The target was the bleomycin resistance protein.

Target sequence: MFSIEQAKQMAKRLRASLESRNQAVTHSTALETVAHQLGYKDWNTASAMLPLEDTQPAITFDKAIPILRMFDETKAREFYLDFLGFSVEFEHRFEADLPLYLGITRNGLQLHLSEHHGDASPGSTIFVPMQNIELLRDELQGKRYGYGRPDIVHQGWGQVLEVYDPFGNRIRFCQS

Starting nanobody, numbered sequentially rather than by an antibody scheme: EVQLVESGGGLVQAGGSLRLSCVASGITIEDNVMAWYRQPPGNERDWVATIDKETTFYADSVKGRFTVSRDNAKNTLYLQMNSLEPEDTATYYCWDQNNQIWGQGTLVTVSS

The two are predicted to dock like this:
């Protein structure tokens, strides 16, 4: 929802844009135009109905980040980085001999991989809605090493591309 | 043609042991990531164990009781199952992760 200050800034930008095109308008005309775009009959009504600013904080959530159990750093990197094309975002190990925690990302999908027993059970499945699933299938099938040639299975609820990691985890990519 | 053929399933009393075999043909499994899965009656397929070269990983429910191994000369994957419990009753499947091929499954029934 727009605040009064945001609506005023829209009007200022509108006026500057029109002036640069040799079509100057008054400040009042720009305000009335913005009010109409926001669905109010005039600026007096818009300024009475719009909040002065965001009136209260709200609880918001970002995307969930699944934590998957891994048992070997080298095999996890081969599968998730080399095969699935993820990049390392961060890695953490308290000491050289202690369990690794790895943050990985690809095109908006974030996963954490943990050697810590308590962080995740092995054999987890995650469901990943996506677009252009055929491009992913073609990419994975074009990689001529180690982890197979997964293919799309058509279900009544969508196209599914399922891959298994070396630790029993499954990633179920789906395009509806 | 690439095939994985499981054998060695059967009926066993609780506390008993079985050894499952998975013979591969059309591929060499020595360098592949191989795994065992099981499907209890009426349930989804669950991961049991993975072997990659010398490294093995086990689901918590079977750790200490089951051992995955392979004989590269025979191109065969094994699952030694000890101290069997009724909850281990399932169809057991061999999985080659590199080729993404399942075996046909072998049924294990553990009676009380």
């Amino acid at each position: 929802m727009f605040s009064i200050e945001q609506a005023k800034q829209m009007a200022k930008r509108l006026r500057a844009s029109l002036e640069s095109r040799n079509q100057a308008v008054t400040h009042s005309t720009a305000l009335e135009t913005v009010a109409h775009q926001l669905g109010y009959k005039d600026w007096n009504t818009a300024s009475a109905m719009l909040p002065l600013e965001d009136t209260q904080p709200a609880i918001t959530f970002d995307k969930a980040i699944p934590i998957l159990r891994m048992f070997d750093e080298t095999k996890a990197r081969e599968f998730y980085l080399d095969f699935l094309g993820f990049s390392v975002e961060f890695e953490h190990r308290f000491e050289a001999d202690l369990p690794l925690y790895l943050g990985i990302t690809r095109n908006g999908l974030q996963l954490h991989l943990s050697e810590h027993h308590g962080d995740a059970s092995p054999g987890s499945t995650i469901f990943v809605p996506m677009q252009n699933i055929e491009l992913l299938r073609d990419e994975l099938q074009g990689k001529r090493y180690g982890y197979g040639r997964p293919d799309i299975v058509h279900q009544g609820w969508g196209q599914v591309l399922e891959v298994y990691d070396p630790f029993g985890n499954r990633i179920r990519f789906c395009q509806s | 043609e690439v095939q994985l053929v499981e054998s060695g399933g059967g009926l066993v009393q609780a506390g008993g042991s079985l050894r499952l075999s998975c013979v591969a043909s059309g591929i060499t499994i020595e360098d592949n990531v191989m795994a065992w899965y099981r499907q209890p009656p009426g349930n989804e397929r669950d991961w049991v164990a993975t072997i990659d070269k010398e490294t093995t990983f086990y689901a918590d429910s079977v750790k200490g009781r089951f051992t995955v191994s392979r004989d590269n000369a025979k191109n065969t994957l094994y699952l030694q199952m000890n101290s069997l419990e009724p909850e281990d009753t399932a169809t057991y499947y061999c999985w080659d992760q590199n080729n993404q091929i399942w075996g046909q499954g072998t049924l294990v029934t553990v009676s009380s």

All structures and effects described here were computed, and none was measured.

In trial 1, F57Y/Q97L weakened the modelled interaction. The binder's Phe57, in CDR2, had packed against target Phe71, Asp72 and Phe167, while Gln97, in CDR3, had hydrogen-bonded to the backbone of target Tyr164. The variant could not be placed reliably. Leucine cannot make that side-chain bond, and tyrosine adds a hydroxyl to a largely nonpolar contact, so either edit could have been responsible.

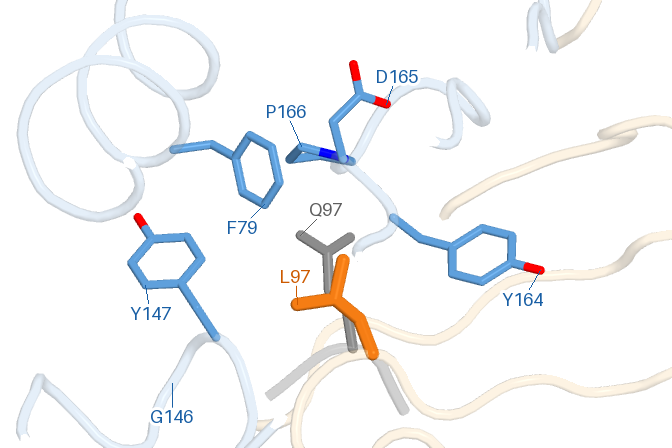
Q97L near target Tyr147, Tyr164 and Pro166, with the old side chain in gray, the new one in orange and target residues in blue. Here and below, any dashes link polar atoms that lie close in one sampled model; the text goes by what most predictions agree on, which may be fewer bonds.

Trial 2 introduced V33T/D52R/N98S, and the modelled interaction became much weaker, leaving no dependable binding geometry. The binder's Asp52, in CDR2, had formed a salt bridge with target Lys75, and arginine would replace that attraction with repulsion. This was a plausible cause, although the edits also altered CDR1 Val33, which grazed target Pro166, and CDR3 Asn98, which rested on target Gly146.

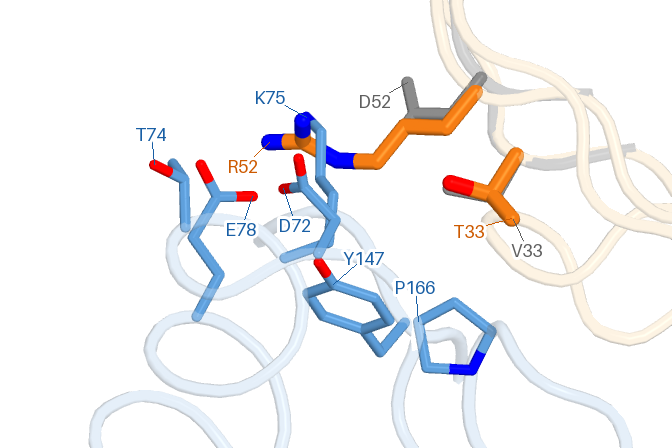
D52R and V33T laid onto the earlier design's pose, near target Lys75, Glu78 and Pro166.

With N98H/N99W in trial 3, the modelled interaction was essentially unchanged. His98 lay against target Tyr145, whereas Asn98 had met Gly146, and binder residue 99 made no consistent contact as either asparagine or tryptophan. Extra aromatic surface apparently offered little without something new to cover. The starting sequence was retained.

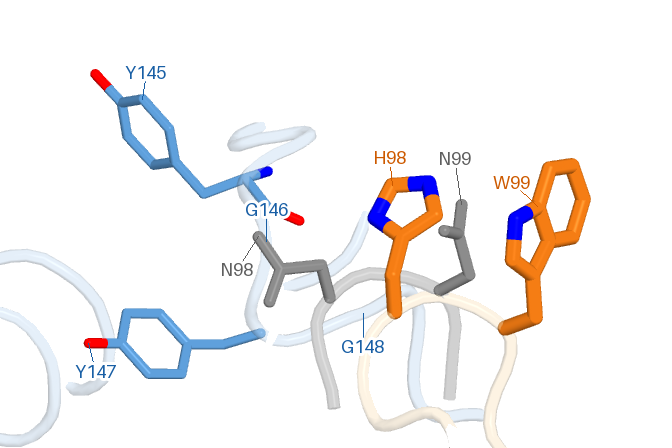
N98H and N99W beside target Tyr145 through Gly148.

Y58W, in trial 4, also left the modelled interaction about the same and was not kept. Both tyrosine and tryptophan at this CDR2 position only brushed target Phe71, suggesting that the side chain was peripheral.

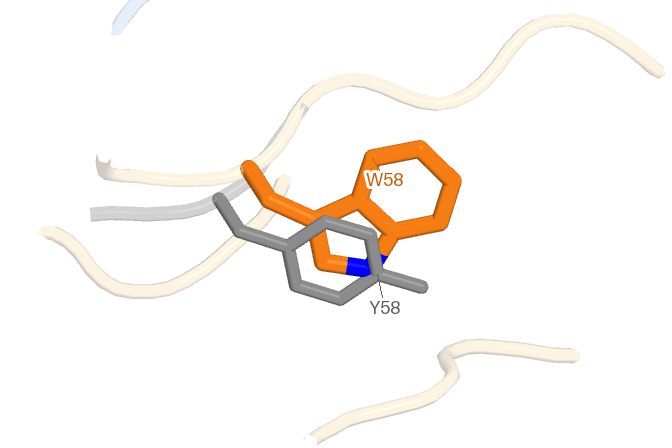
Y58W, with no target residue near enough to be drawn.

Trial 5 combined V33I/D52I/N98R and gave a weaker modelled interaction, with the binder's placement uncertain. Isoleucine at binder position 52 could not pair with target Lys75, again pointing to the salt bridge. The larger side chains at positions 33 and 98 may also have contributed.

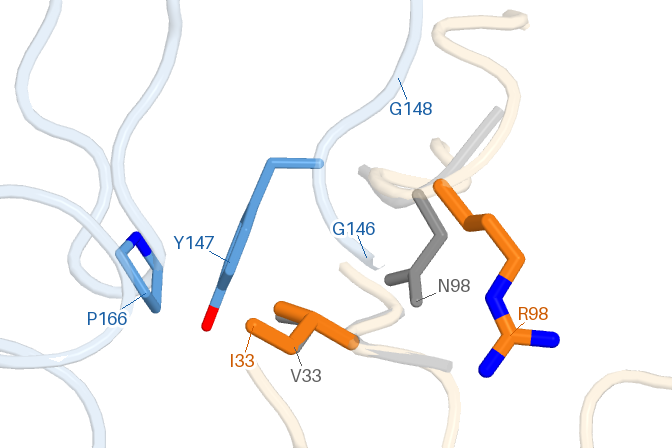
N98R and V33I laid onto the earlier design's pose, near target Gly146, Tyr147 and Pro166.

After V33P/T50A in trial 6, the modelled interaction was weaker and no reliable complex emerged. The binder's Thr50, in CDR2, had hydrogen-bonded to the backbone of target Pro166, which required a hydroxyl that alanine lacks. Proline might separately have distorted the binder's backbone at the end of CDR1.

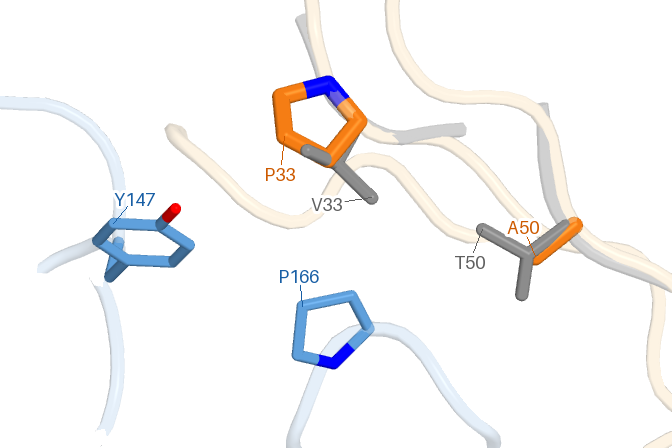
V33P and T50A laid onto the earlier design's pose, near target Tyr147 and Pro166.

In trial 7, T55Y made the modelled interaction much stronger. Thr55, in the binder's CDR2, had made no lasting contact, whereas tyrosine packed against target Asp72 and Lys75. Binder Gln97 also gained packing on target Tyr164. The ring probably supplied the reach that threonine lacked, and it suited this charged patch because it can lie along a lysine's hydrocarbon stem while its hydroxyl stays solvated. This variant became the best design so far.

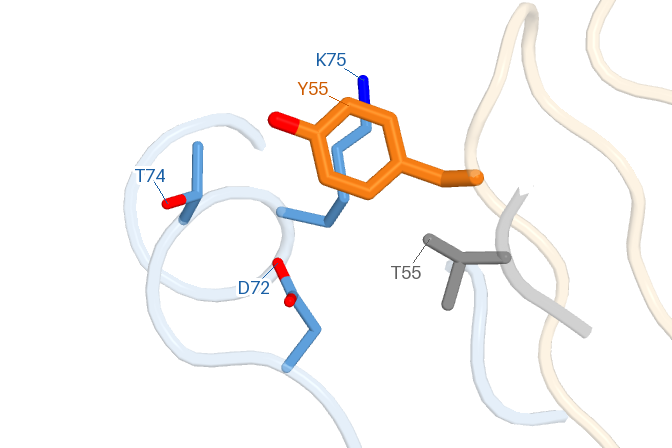
T55Y beside target Asp72, Thr74 and Lys75.

Trial 8 added Q97M/N99D/Q100W in CDR3, and the modelled interaction strengthened. Met97 preserved the glutamine's packing on target Tyr147 and Tyr164, but the hydrogen bond to Tyr164 gave way to one between the binder's backbone and that of target Gly148. Gln100 had touched only target Pro150, while Trp100 also covered Gly148 and Tyr164 and hydrogen-bonded to the Tyr147 backbone. Asp99, like the asparagine before it, had no steady partner. Broader nonpolar coverage of the target's tyrosines was the likely benefit, though no edit was isolated. All three were carried forward.

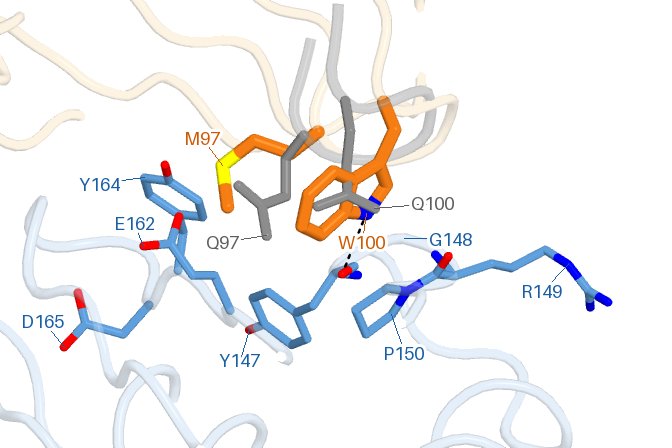
Q97M and Q100W among target Tyr147, Gly148, Pro150 and Tyr164.

D52N/Y55L/F57Y, in trial 9, weakened the modelled interaction sharply relative to that design, and the complex could not be predicted with confidence. All three original binder residues had contacted target Lys75, with Phe57 also reaching Phe71, Asp72, Pro166 and Phe167. Asparagine removed the charge needed for the salt bridge, leucine removed a ring, and tyrosine added polarity near nonpolar groups. Any relief from the like charges of binder Asp52 and nearby target Glu78 evidently did not compensate.

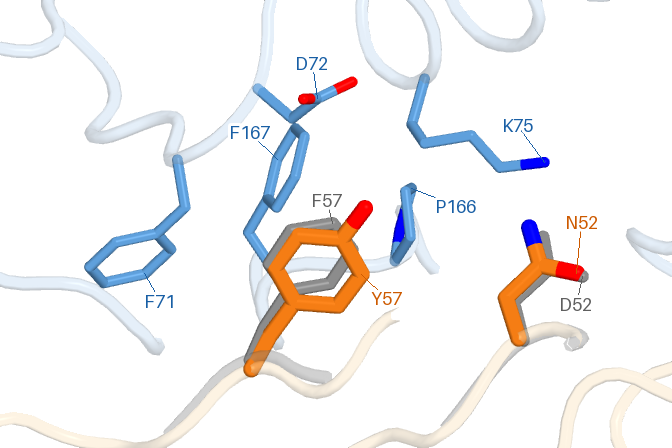
F57Y and D52N laid onto the earlier design's pose, near target Phe71, Lys75 and Phe167.

Trial 10 tested M97S/W100K, which produced a far weaker modelled interaction. Neither Ser97 nor Lys100 held a consistent contact, whereas their predecessors had engaged target Tyr147, Gly148 and Tyr164. The binder shifted, and its framework Asp60 no longer packed on target Pro122. A small polar side chain and a charged one seemed poor substitutes for nonpolar bulk on this aromatic surface.

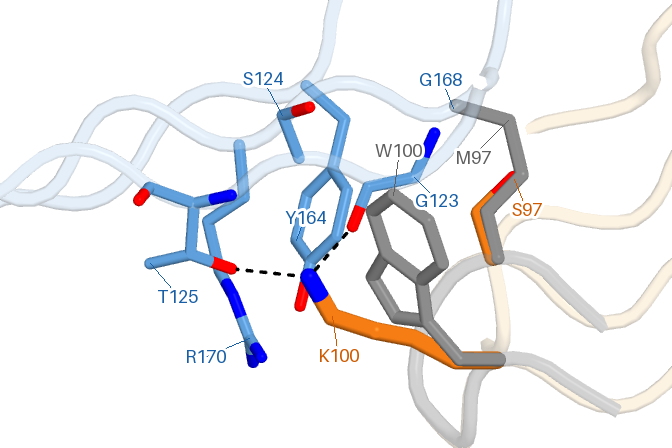
W100K and M97S, with the old binder laid onto the new pose, near target Tyr164, Gly168 and Arg170.

For V33A/Y55T/M97Q in trial 11, the modelled interaction was again much weaker. Ala33 lost the valine's contact with target Gly146, Thr55 barely reached target Asp72, and Gln97 bonded to the Tyr164 backbone without the methionine's packing. Binder Thr50 and Phe57 also lost packing on target Pro166 and Lys75, respectively. New framework contacts, from Arg45 to target Arg170 and from Trp102 to target Tyr164, did not make up the difference. Given trial 7, reverting position 55 probably explained part of the decline.

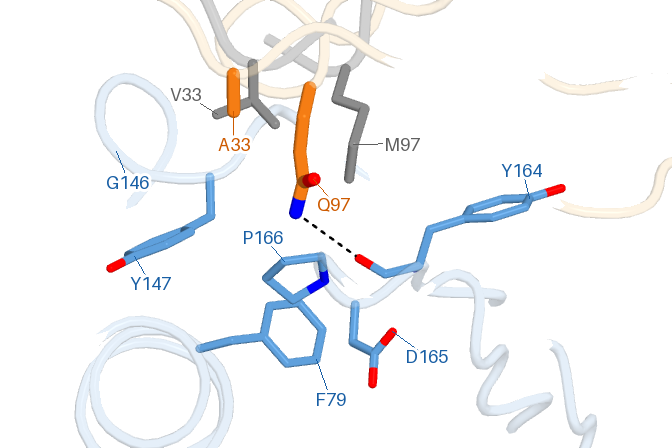
M97Q and V33A near target Gly146, Tyr147 and Tyr164.

In trial 12, F57Y/W95Y greatly weakened the modelled interaction and left the binding geometry unresolved. Besides adding a hydroxyl to the binder's Phe57, the pair shrank CDR3 Trp95, which had packed on target Tyr164. Every variant containing Tyr57 had now lacked a reliable placement, suggesting a poor fit for the hydroxyl, but that edit had never been made alone.

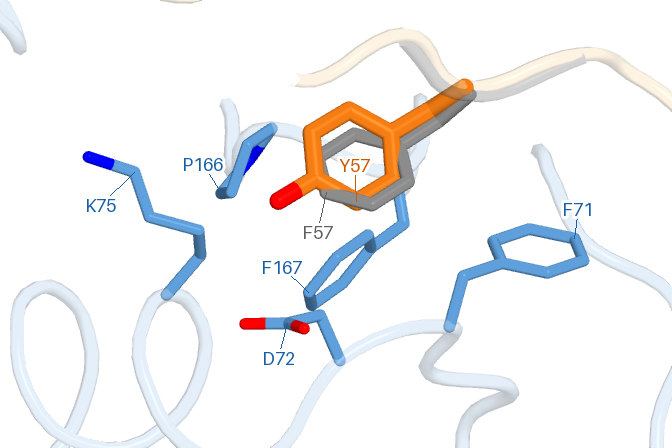
F57Y laid onto the earlier design's pose, near target Phe71, Asp72, Pro166 and Phe167.

Trial 13 paired V33I/W95Y, and the modelled interaction fell steeply. Ile33 kept the valine's contact with target Gly146 and added Tyr147, but Tyr95 only skimmed target Tyr164. The smaller ring probably could not replace the packing of the indole, although crowding by isoleucine could not be excluded.

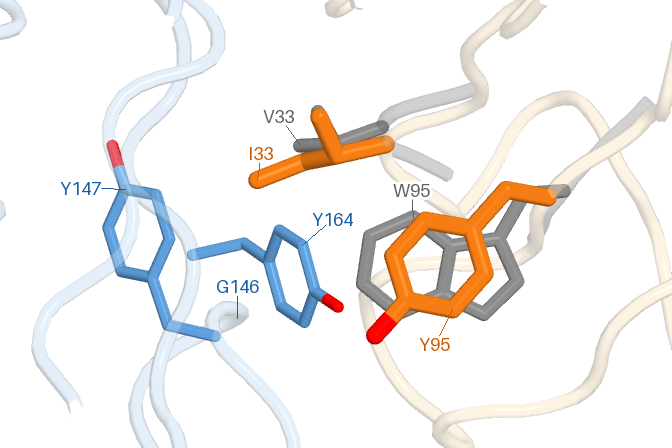
V33I and W95Y near target Gly146, Tyr147 and Tyr164.

With Y58R/N98T in trial 14, the modelled interaction grew stronger. Thr98 rested on target Gly146 as asparagine had, and also hydrogen-bonded to its backbone. Arg58 remained at the margin of target Phe71, and binder Met97 lost its backbone bond to target Gly148. A short hydroxyl-bearing side chain suits the exposed backbone at a glycine, making Thr98 the more visible explanation, though Arg58 may have contributed. Both edits entered the best design so far.

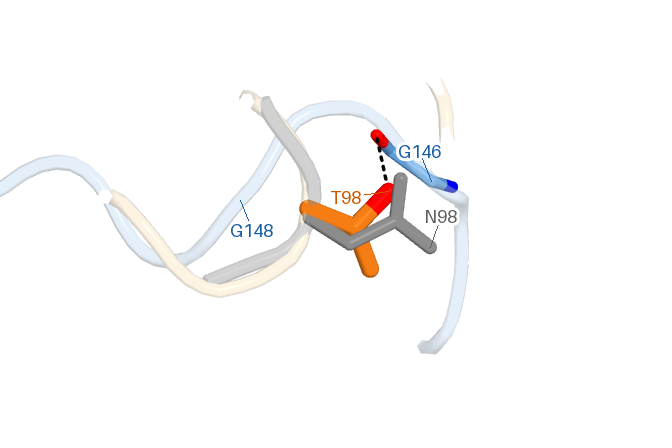
N98T beside target Gly146 and Gly148.

Y55F/F57A/T98I, in trial 15, led to a much weaker modelled interaction. The binder moved, and Phe55 took over the target residues that Phe57 had covered, while Ala57 touched only target Phe71. Ile98 packed on target Tyr147 and lost the bond to Gly146. The framework gained a salt bridge from Glu44 to target Arg170 but lost one from Asp60 to target Arg69, along with the packing of Trp47 on Phe71. One CDR2 ring apparently could not do the work of two, although the missing threonine hydroxyl may also have mattered.

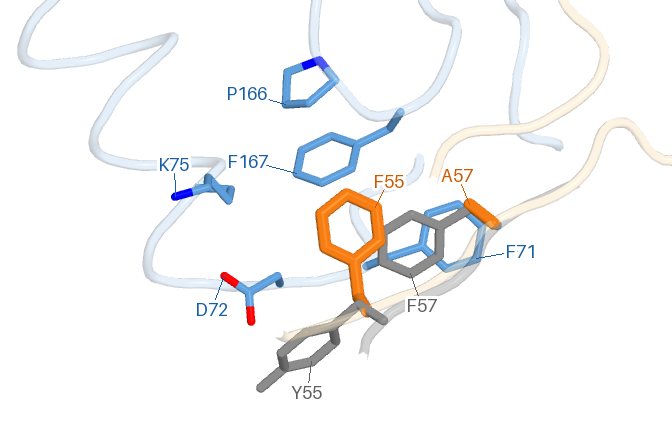
Y55F and F57A, with the old binder laid onto the new pose, near target Phe71, Lys75 and Phe167.

Trial 16 introduced V33I/M97A and weakened the modelled interaction considerably. Ile33 again reached target Gly146 and Tyr147. Ala97 lost the methionine's packing on target Tyr164 and only grazed Tyr147 and Gly148. Alanine was probably too short, but isoleucine had appeared only in variants with weaker predictions and remained a possible cause.

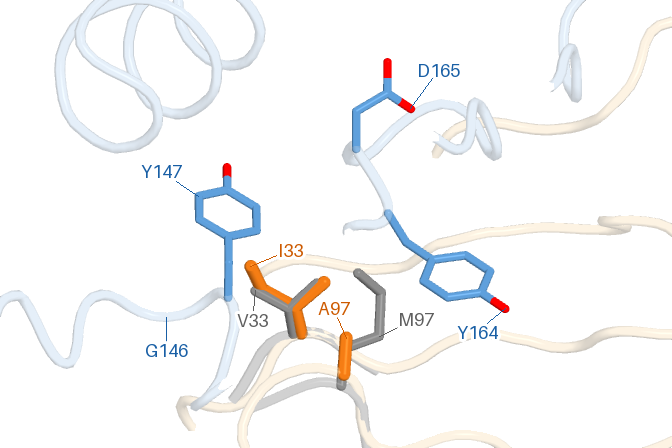
M97A and V33I near target Gly146, Tyr147 and Tyr164.

After D52S/T98S in trial 17, the modelled interaction was far weaker, and the binder had no trustworthy placement. Ser98 retained a hydroxyl that might bond to target Gly146, though it lacked the threonine's methyl group. Ser52 could not form a salt bridge with target Lys75, making it the likelier source of the loss.

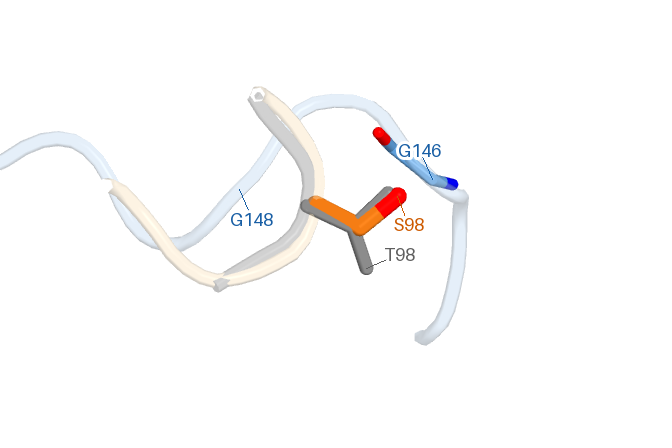
T98S laid onto the earlier design's pose, near target Gly146 and Gly148.

In trial 18, Y55V alone made the modelled interaction weaker. The binder's Val55 had no stable contact, whereas tyrosine had packed against target Asp72 and Lys75. Valine resembles the original threonine in size and branching, so the result suggested that this position needed reach and that nonpolar character alone was insufficient.

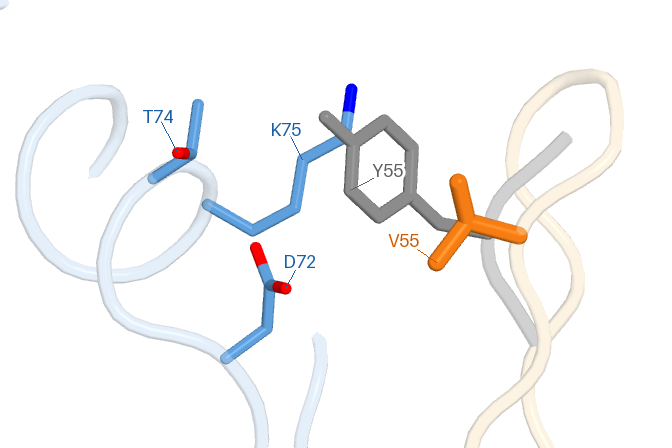
Y55V beside target Asp72, Thr74 and Lys75.

The best design overall came from trial 14 and carried T55Y/Y58R/Q97M/N98T/N99D/Q100W. Its interface was predicted with confidence, and its modelled interaction was much stronger than that of the starting nanobody.

Final sequence: EVQLVESGGGLVQAGGSLRLSCVASGITIEDNVMAWYRQPPGNERDWVATIDKEYTFRADSVKGRFTVSRDNAKNTLYLQMNSLEPEDTATYYCWDMTDWIWGQGTLVTVSS

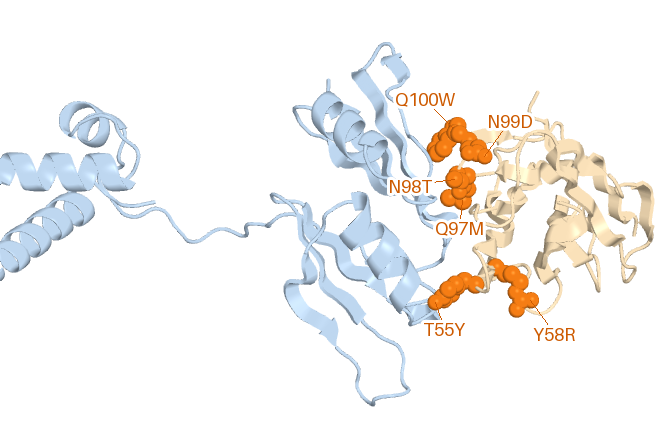
The final complex, with the target in pale blue, the binder in pale orange and side chains that differ from the start as orange spheres.

The predictions favored a binder that engaged two patches of this target. Around target Phe71, Asp72, Lys75, Pro166 and Phe167, they favored CDR2 with aspartate at 52 for the salt bridge, tyrosine at 55 for reach, phenylalanine at 57 for packing and threonine at 50 for a bond to the target's backbone. Framework Trp47 packed alongside, and Asp60 paired with target Arg69. Around target Tyr164 and Gly146, they favored large, mostly nonpolar CDR3 side chains (Trp95, Met97 and Trp100), together with the hydroxyl of Thr98 and the compact CDR1 Val33. Binder positions 58 and 99 made little or no contact.

The predictions argued against removing or reversing the charge at binder position 52, placing short side chains at 55 or 97, changing Phe57 or Val33, losing the hydroxyl at 50, and replacing the tryptophans at 95 and 100. The preference for tyrosine at 55 was the best supported, because single edits established it, while the others were inferred from edits made in combination.